Client: The target is the Mobile element protein from Cyanophyceae, possibly just one domain of it: MLKKNWKTEELIENWTLIPSELELVNQKREANKIGFVVFLKYFQLMAHFPDYPSEIPEQVIAYISNQLNISPKTYFDYNWQGRSAKAYRVEIRILFNFKIATLEDCSTISDWLIAEIIQGRAKI

The starting binder is a nanobody, numbered sequentially along its chain: EVQLVESGGGLVQAGDSLRLSCTASGRTSNIRSTAWFRQAPGKEREFVSVIRPSSGSTDYADSVRGRFSISADSAKNTVYLQMNSLKPEDTAVYYCAVRAGFRRSRSVSEARYVHWGQGTQVTVSS

Consultant: The structures and changes in binding discussed here are all computed, and none is measured.

Client: The first trial is A111S in the binder's CDR3. The alanine rests against target E10 and E13, and its backbone hydrogen-bonds to N14. Is complex formation predicted to be favoured or disfavoured?

Consultant: Neither; predicted formation is about the same, so the starting design remains the current lead. Serine hydrogen-bonds to target E13 and N14, and binder S109 also bonds to E13. Binder R112 loses its bond to the target's Q44 backbone, which may offset those gains.

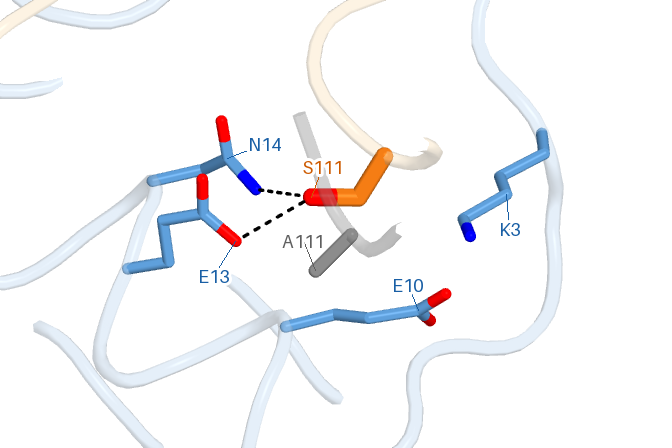
A111S beside target E10, E13 and N14, with the old side chain gray, the new one orange and target residues blue. The close-ups each come from a single predicted structure, whose polar contacts are dashed; some don't hold up in repeat predictions, and the text doesn't count them.

Client: CDR3's F102 lies against target F43, Q44 and F96, with a backbone-to-backbone hydrogen bond to Q44. What's the likely effect of F102L?

Consultant: Likely a loss in binding. The variant has no dependable placement on the target. In this setting, leucine may fill the aromatic patch less well than the ring does.

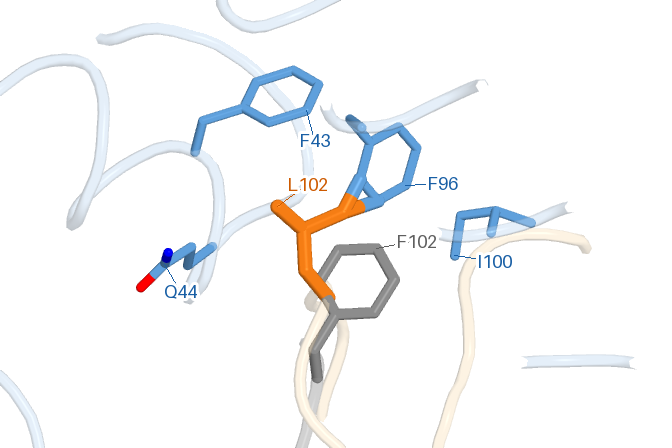
F102L with target F43, Q44, F96 and I100.

Client: R99, also in CDR3, makes no lasting contact with the target. Is R99H predicted to strengthen or weaken binding?

Consultant: Predicted to weaken it, and the docking becomes uncertain. The starting contacts don't explain why.

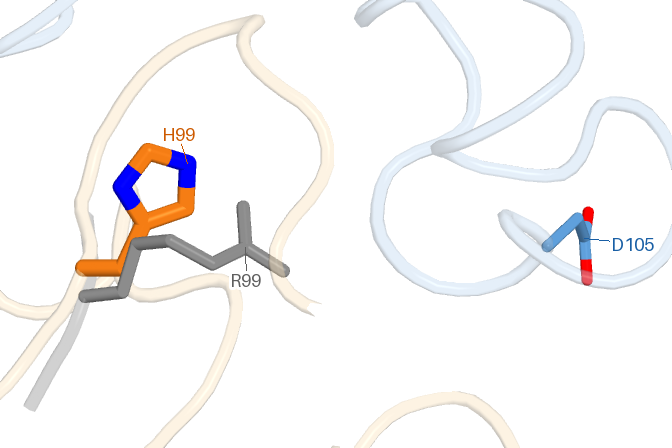
R99H near target D105.

Client: CDR3's R104 hydrogen-bonds to the target's E13 backbone, leans on Q44 and sits near the like charge of K41. Is R104F modelled to bind less well than the current lead?

Consultant: Yes, less well, with no reliable binding geometry predicted. Phenylalanine removes the charge clash, but its side chain cannot hydrogen-bond, and this polar site probably needs one that can.

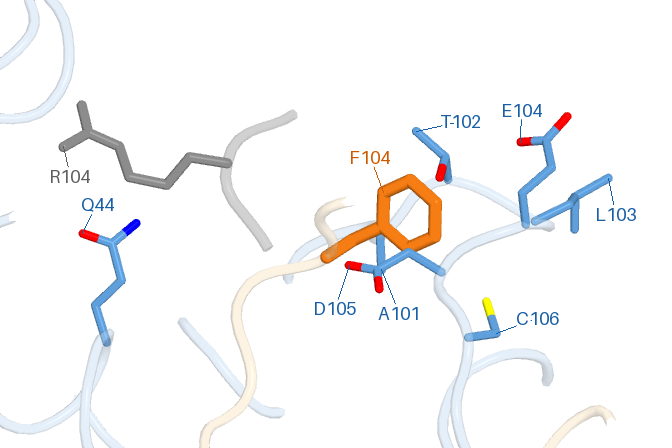
R104F laid onto the earlier design's pose, with target Q44 and the stretch from A101 to C106.

Client: Back at binder R99, with no lasting target contact, does R99D favour or disfavour the modelled complex?

Consultant: It disfavours it, and again no clear docking emerges. Since histidine also loses, arginine's length or positive charge may matter, perhaps for loop shape or for attraction to acidic target residues.

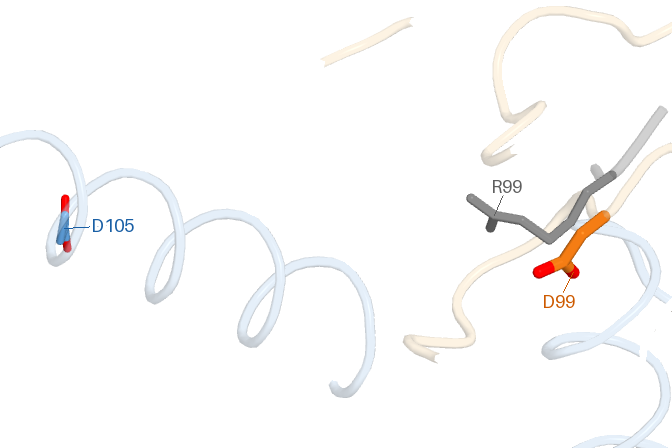
R99D near target D105.

Client: S54 in CDR2 has no persistent contact with the target either. What's the likely effect of S54A?

Consultant: Likely a loss in binding, with the binder's position left uncertain. No interface contact accounts for it, though the hydroxyl could help support its own loop.

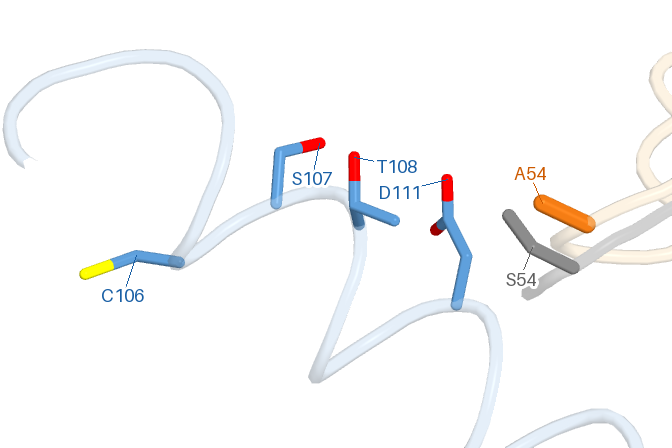
S54A with target C106, S107, T108 and D111.

Client: CDR3's A100 only grazes target L45, M46 and A47. Is A100V predicted to strengthen or weaken binding?

Consultant: Predicted to strengthen it, so this variant becomes the current lead. Valine settles against target M46. Its extra methyl groups plausibly reach a hydrophobic surface that alanine is too short to cover.

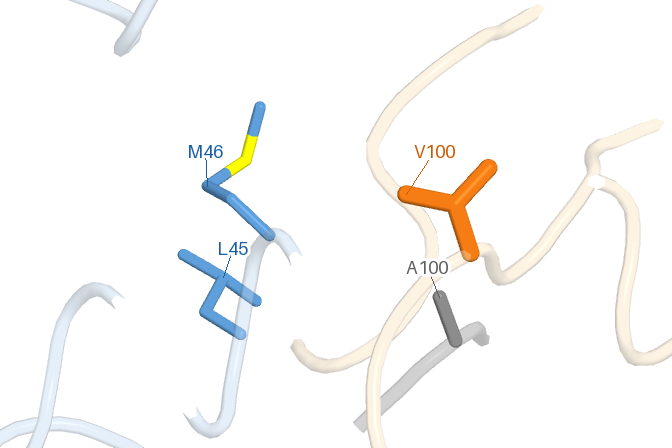
A100V with target L45 and M46.

Client: With V100 in place, binder R104 still bonds to the target's E13 backbone and lies near K41. Is R104F expected to bind less well than the current lead?

Consultant: Yes, far less well, and the prediction settles on no firm arrangement. Losing in both backgrounds suggests that a nonpolar ring is a poor substitute for arginine here.

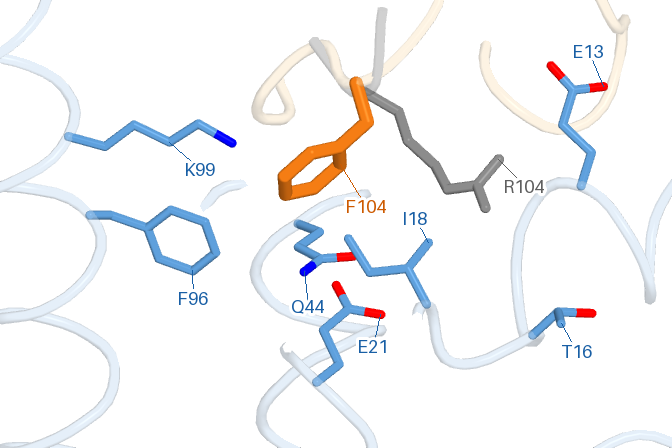
R104F with target E13, T16, I18, E21, Q44, F96 and K99.

Client: G101 in CDR3 makes a backbone-to-backbone hydrogen bond with target L45. Is complex formation predicted to be favoured or disfavoured by G101R?

Consultant: Strongly disfavoured in the prediction, with no trustworthy docking. Glycine lets a backbone approach closely and bend in unusual ways, and a bulky arginine may prevent either.

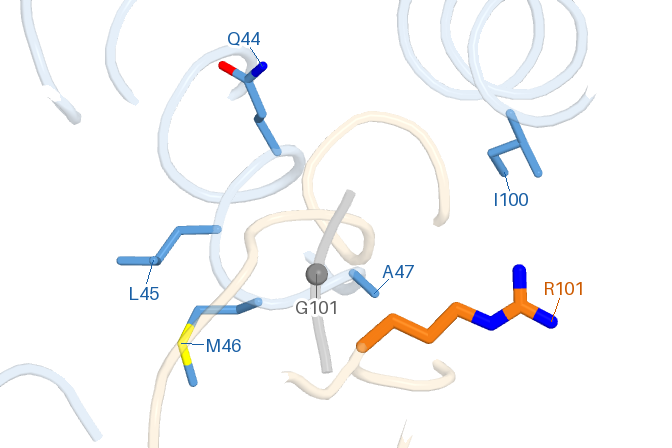
G101R laid onto the earlier design's pose, with target Q44, L45, M46, A47 and I100.

Client: Binder A111 still touches target E10 and E13 and bonds through its backbone to N14. What's the likely effect of A111V?

Consultant: Likely a large loss in binding, and the placement becomes unreliable. Serine is tolerated here, so valine's branched, nonpolar bulk is probably what fits badly among these polar residues.

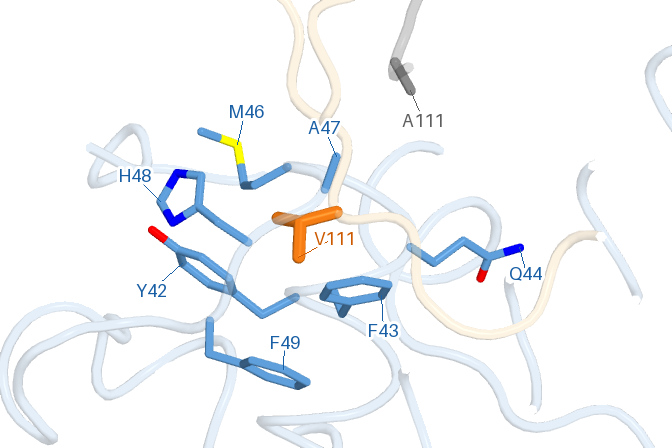
A111V laid onto the earlier design's pose, with target Y42, F43, Q44, M46, A47, H48 and F49.

Client: In the current lead, binder F102 contacts target F43, Q44, F96 and I100 and keeps its backbone bond to Q44. Is F102L predicted to strengthen or weaken binding here?

Consultant: Predicted to strengthen it, and L102 joins V100 in the current lead. Leucine keeps the backbone bond and nestles against target Q44, F96, K99 and I100. Binder R52 gains a bond to the target's E104 backbone and binder R103 meets target W112, while binder G101 and R104 lose their bonds to target L45 and E13.

The same replacement loses in the starting design, which differs only at position 100. Valine there may seat the loop in a way that suits leucine.

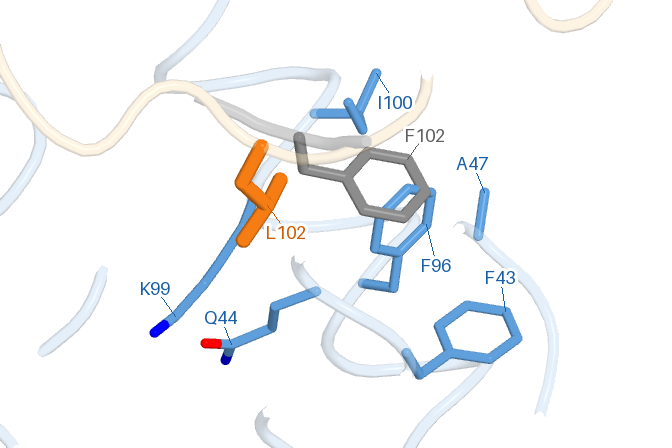
F102L with target F43, Q44, A47, F96, K99 and I100.

Client: Binder A111 now rests only on target E10. Is A111S modelled to bind less well than the current lead?

Consultant: No, it is modelled to bind better, so S111 is carried forward with V100 and L102. Serine keeps the E10 contact and hydrogen-bonds to target N14. Alanine has lost its N14 bond in this background, which may be why serine helps now but makes little difference in the starting design.

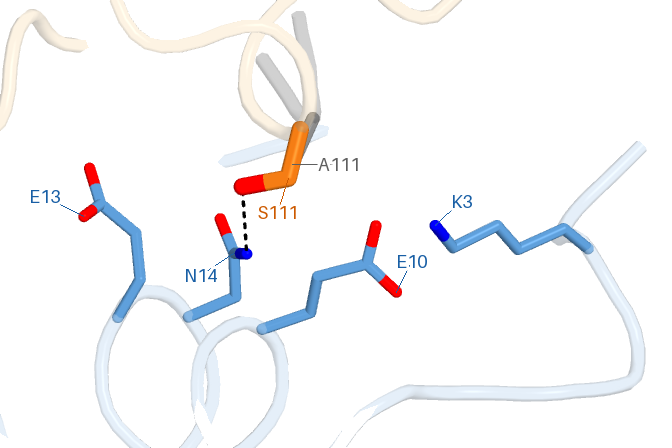
A111S with target K3, E10, E13 and N14.

Client: Binder R104 now forms a salt bridge with target E21 and a hydrogen bond with Q44, close to the positive K41 and K99. Does R104E favour or disfavour the predicted complex?

Consultant: It strongly disfavours it. Glutamate finds no lasting contact and the binder shifts, losing the salt bridge from its R99 to target E104 and the packing of its L102 on target Q44. The lysines might seem to invite an acid, but repulsion from E21 and the loss of arginine's reach and hydrogen-bond donors probably matter more.

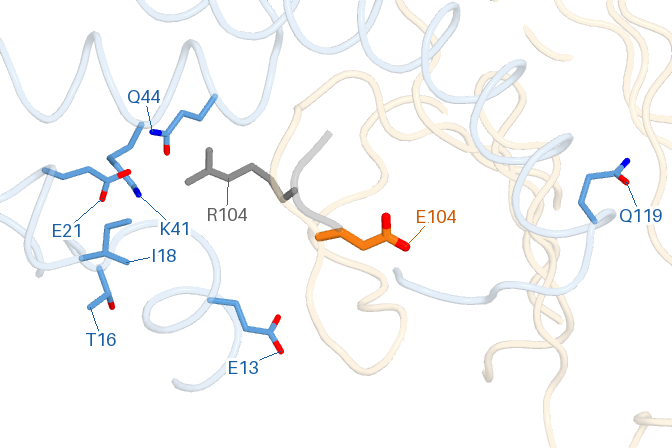
R104E with target E13, T16, I18, E21, K41, Q44 and Q119.

Client: CDR3's R103 just brushes target E104. What's the likely effect of R103G?

Consultant: Likely no real change, so the current lead keeps R103. Glycine makes no sustained contact. Binder R112 gains a salt bridge to target E13 but loses its bond to the Q44 backbone, and binder R104 moves away from both E21 and K41. These changes may roughly cancel, and R103's side chain seems to contribute little.

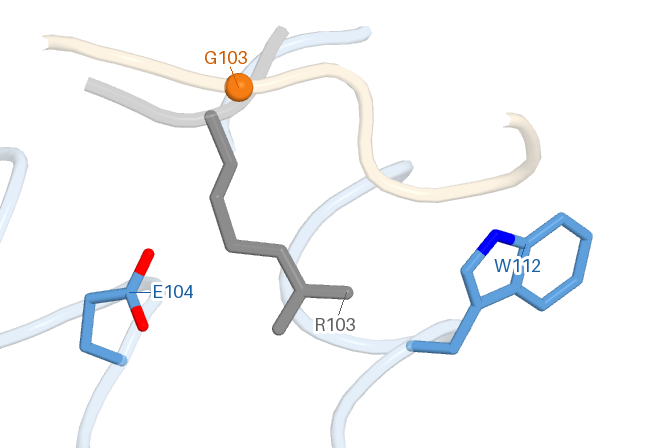
R103G with target E104 and W112.

Client: Binder S111 sits against target E10 and hydrogen-bonds to N14. Is S111K predicted to strengthen or weaken binding?

Consultant: Predicted to weaken it greatly, leaving no well-defined complex. The nearby glutamates look attractive for lysine, but this result and the valine one suggest there is room only for a small residue.

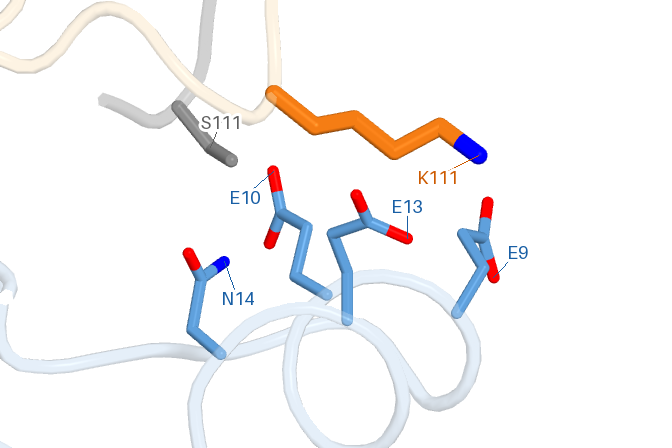
S111K with target E9, E10, E13 and N14.

Client: R32 in CDR1 lies against target I100. Is R32L expected to bind less well than the current lead?

Consultant: Yes, far less well, and the predicted docking is unreliable. Leucine would seem a natural partner for isoleucine, so that contact alone doesn't explain it. Arginine's length, or its charge near target E104, may be important.

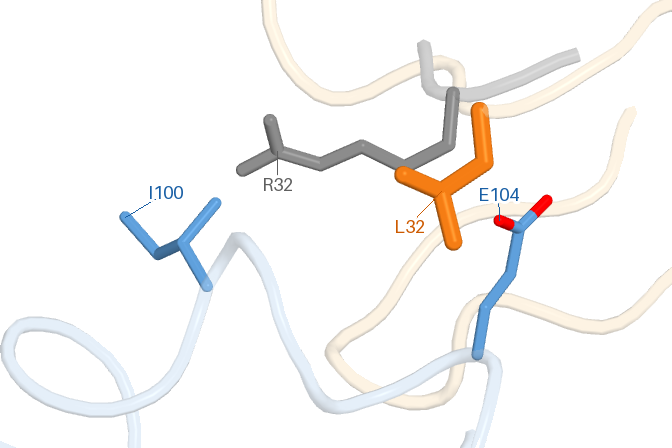
R32L with target I100 and E104.

Client: Returning to binder R103 and its faint contact with target E104, is complex formation predicted to be favoured or disfavoured by R103N?

Consultant: Strongly disfavoured in the prediction. Asparagine only skims target Q44, and the binder shifts. Binder S107 and R112 gain bonds to target E13, but the salt bridges from binder R99 to target E104 and from binder R104 to target E21 disappear. Since glycine is tolerated, losing arginine is unlikely to be the cause; asparagine may instead bias the loop's shape.

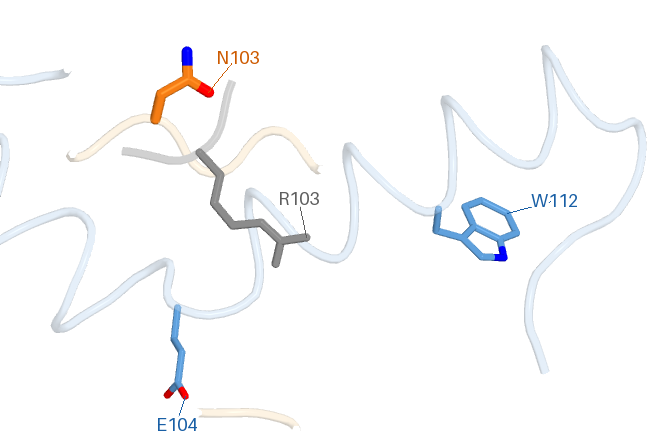
R103N with target E104 and W112.

Client: Binder L102 fits against target Q44, F96, K99 and I100, with its backbone bonded to Q44. What's the likely effect of L102V?

Consultant: Likely a large loss in binding. Valine keeps the backbone bond and touches target F43, Q44 and F96, but no longer reaches K99 or I100. The binder shifts, and its R32 also leaves target I100. Valine is probably too short to span a patch that leucine and phenylalanine can both cover.

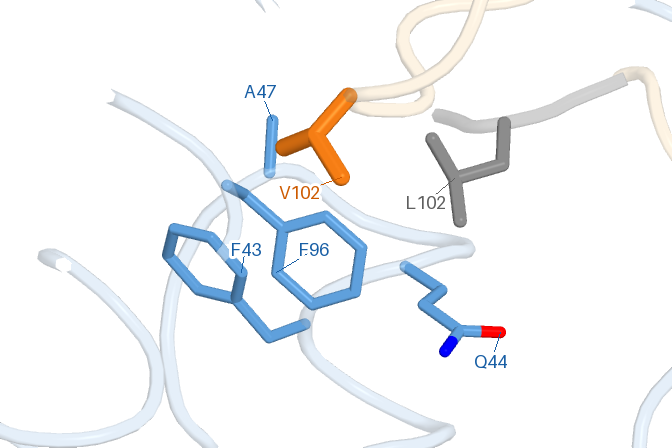
L102V with target F43, Q44, A47 and F96, the old binder laid onto the new pose.

Client: Which design comes out best overall?

Consultant: The one carrying A100V, F102L and A111S. It is predicted to bind far better than the starting design, though its modelled interface is only moderately certain. Its sequence is: EVQLVESGGGLVQAGDSLRLSCTASGRTSNIRSTAWFRQAPGKEREFVSVIRPSSGSTDYADSVRGRFSISADSAKNTVYLQMNSLKPEDTAVYYCAVRVGLRRSRSVSESRYVHWGQGTQVTVSS

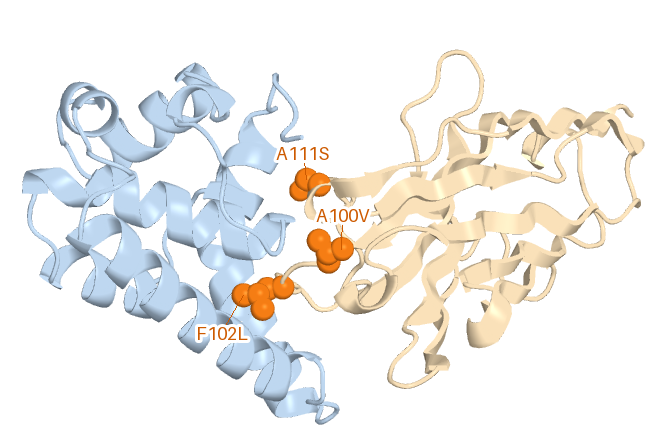
The whole final complex, with the target pale blue, the binder pale orange and the side chains that differ from the start as orange spheres.

Client: What does this target want from a binder?

Consultant: The predictions favor an interface carried mainly by CDR3, with closely fitted hydrophobic residues at its centre. Binder V100 covers target M46 and A47, and binder V114 covers L45 and M46. Once V100 is present, leucine is preferred at binder 102, reaching target F96, K99 and I100 while its backbone bonds to Q44.

On the polar side, they favor a small hydrogen-bonding residue at binder 111, beside target E10 and N14. Binder S109 and R112 add bonds to target E13, N14 and the Q44 backbone, though neither position is varied here.

They also favor keeping the binder's arginines at 104, facing target E21 and Q44, at 32, against target I100, and at 99, which pairs with target E104 as binder R52 does. Binder G101 and S54 are best retained too.

The replacements to avoid, by these predictions, are valine or lysine at binder 111, valine at 102, arginine at 101, phenylalanine or glutamate at 104, and asparagine at 103, even though glycine is tolerated there. Binder positions with little visible contact can still matter, and a replacement that loses in one background can win once a neighbour changes.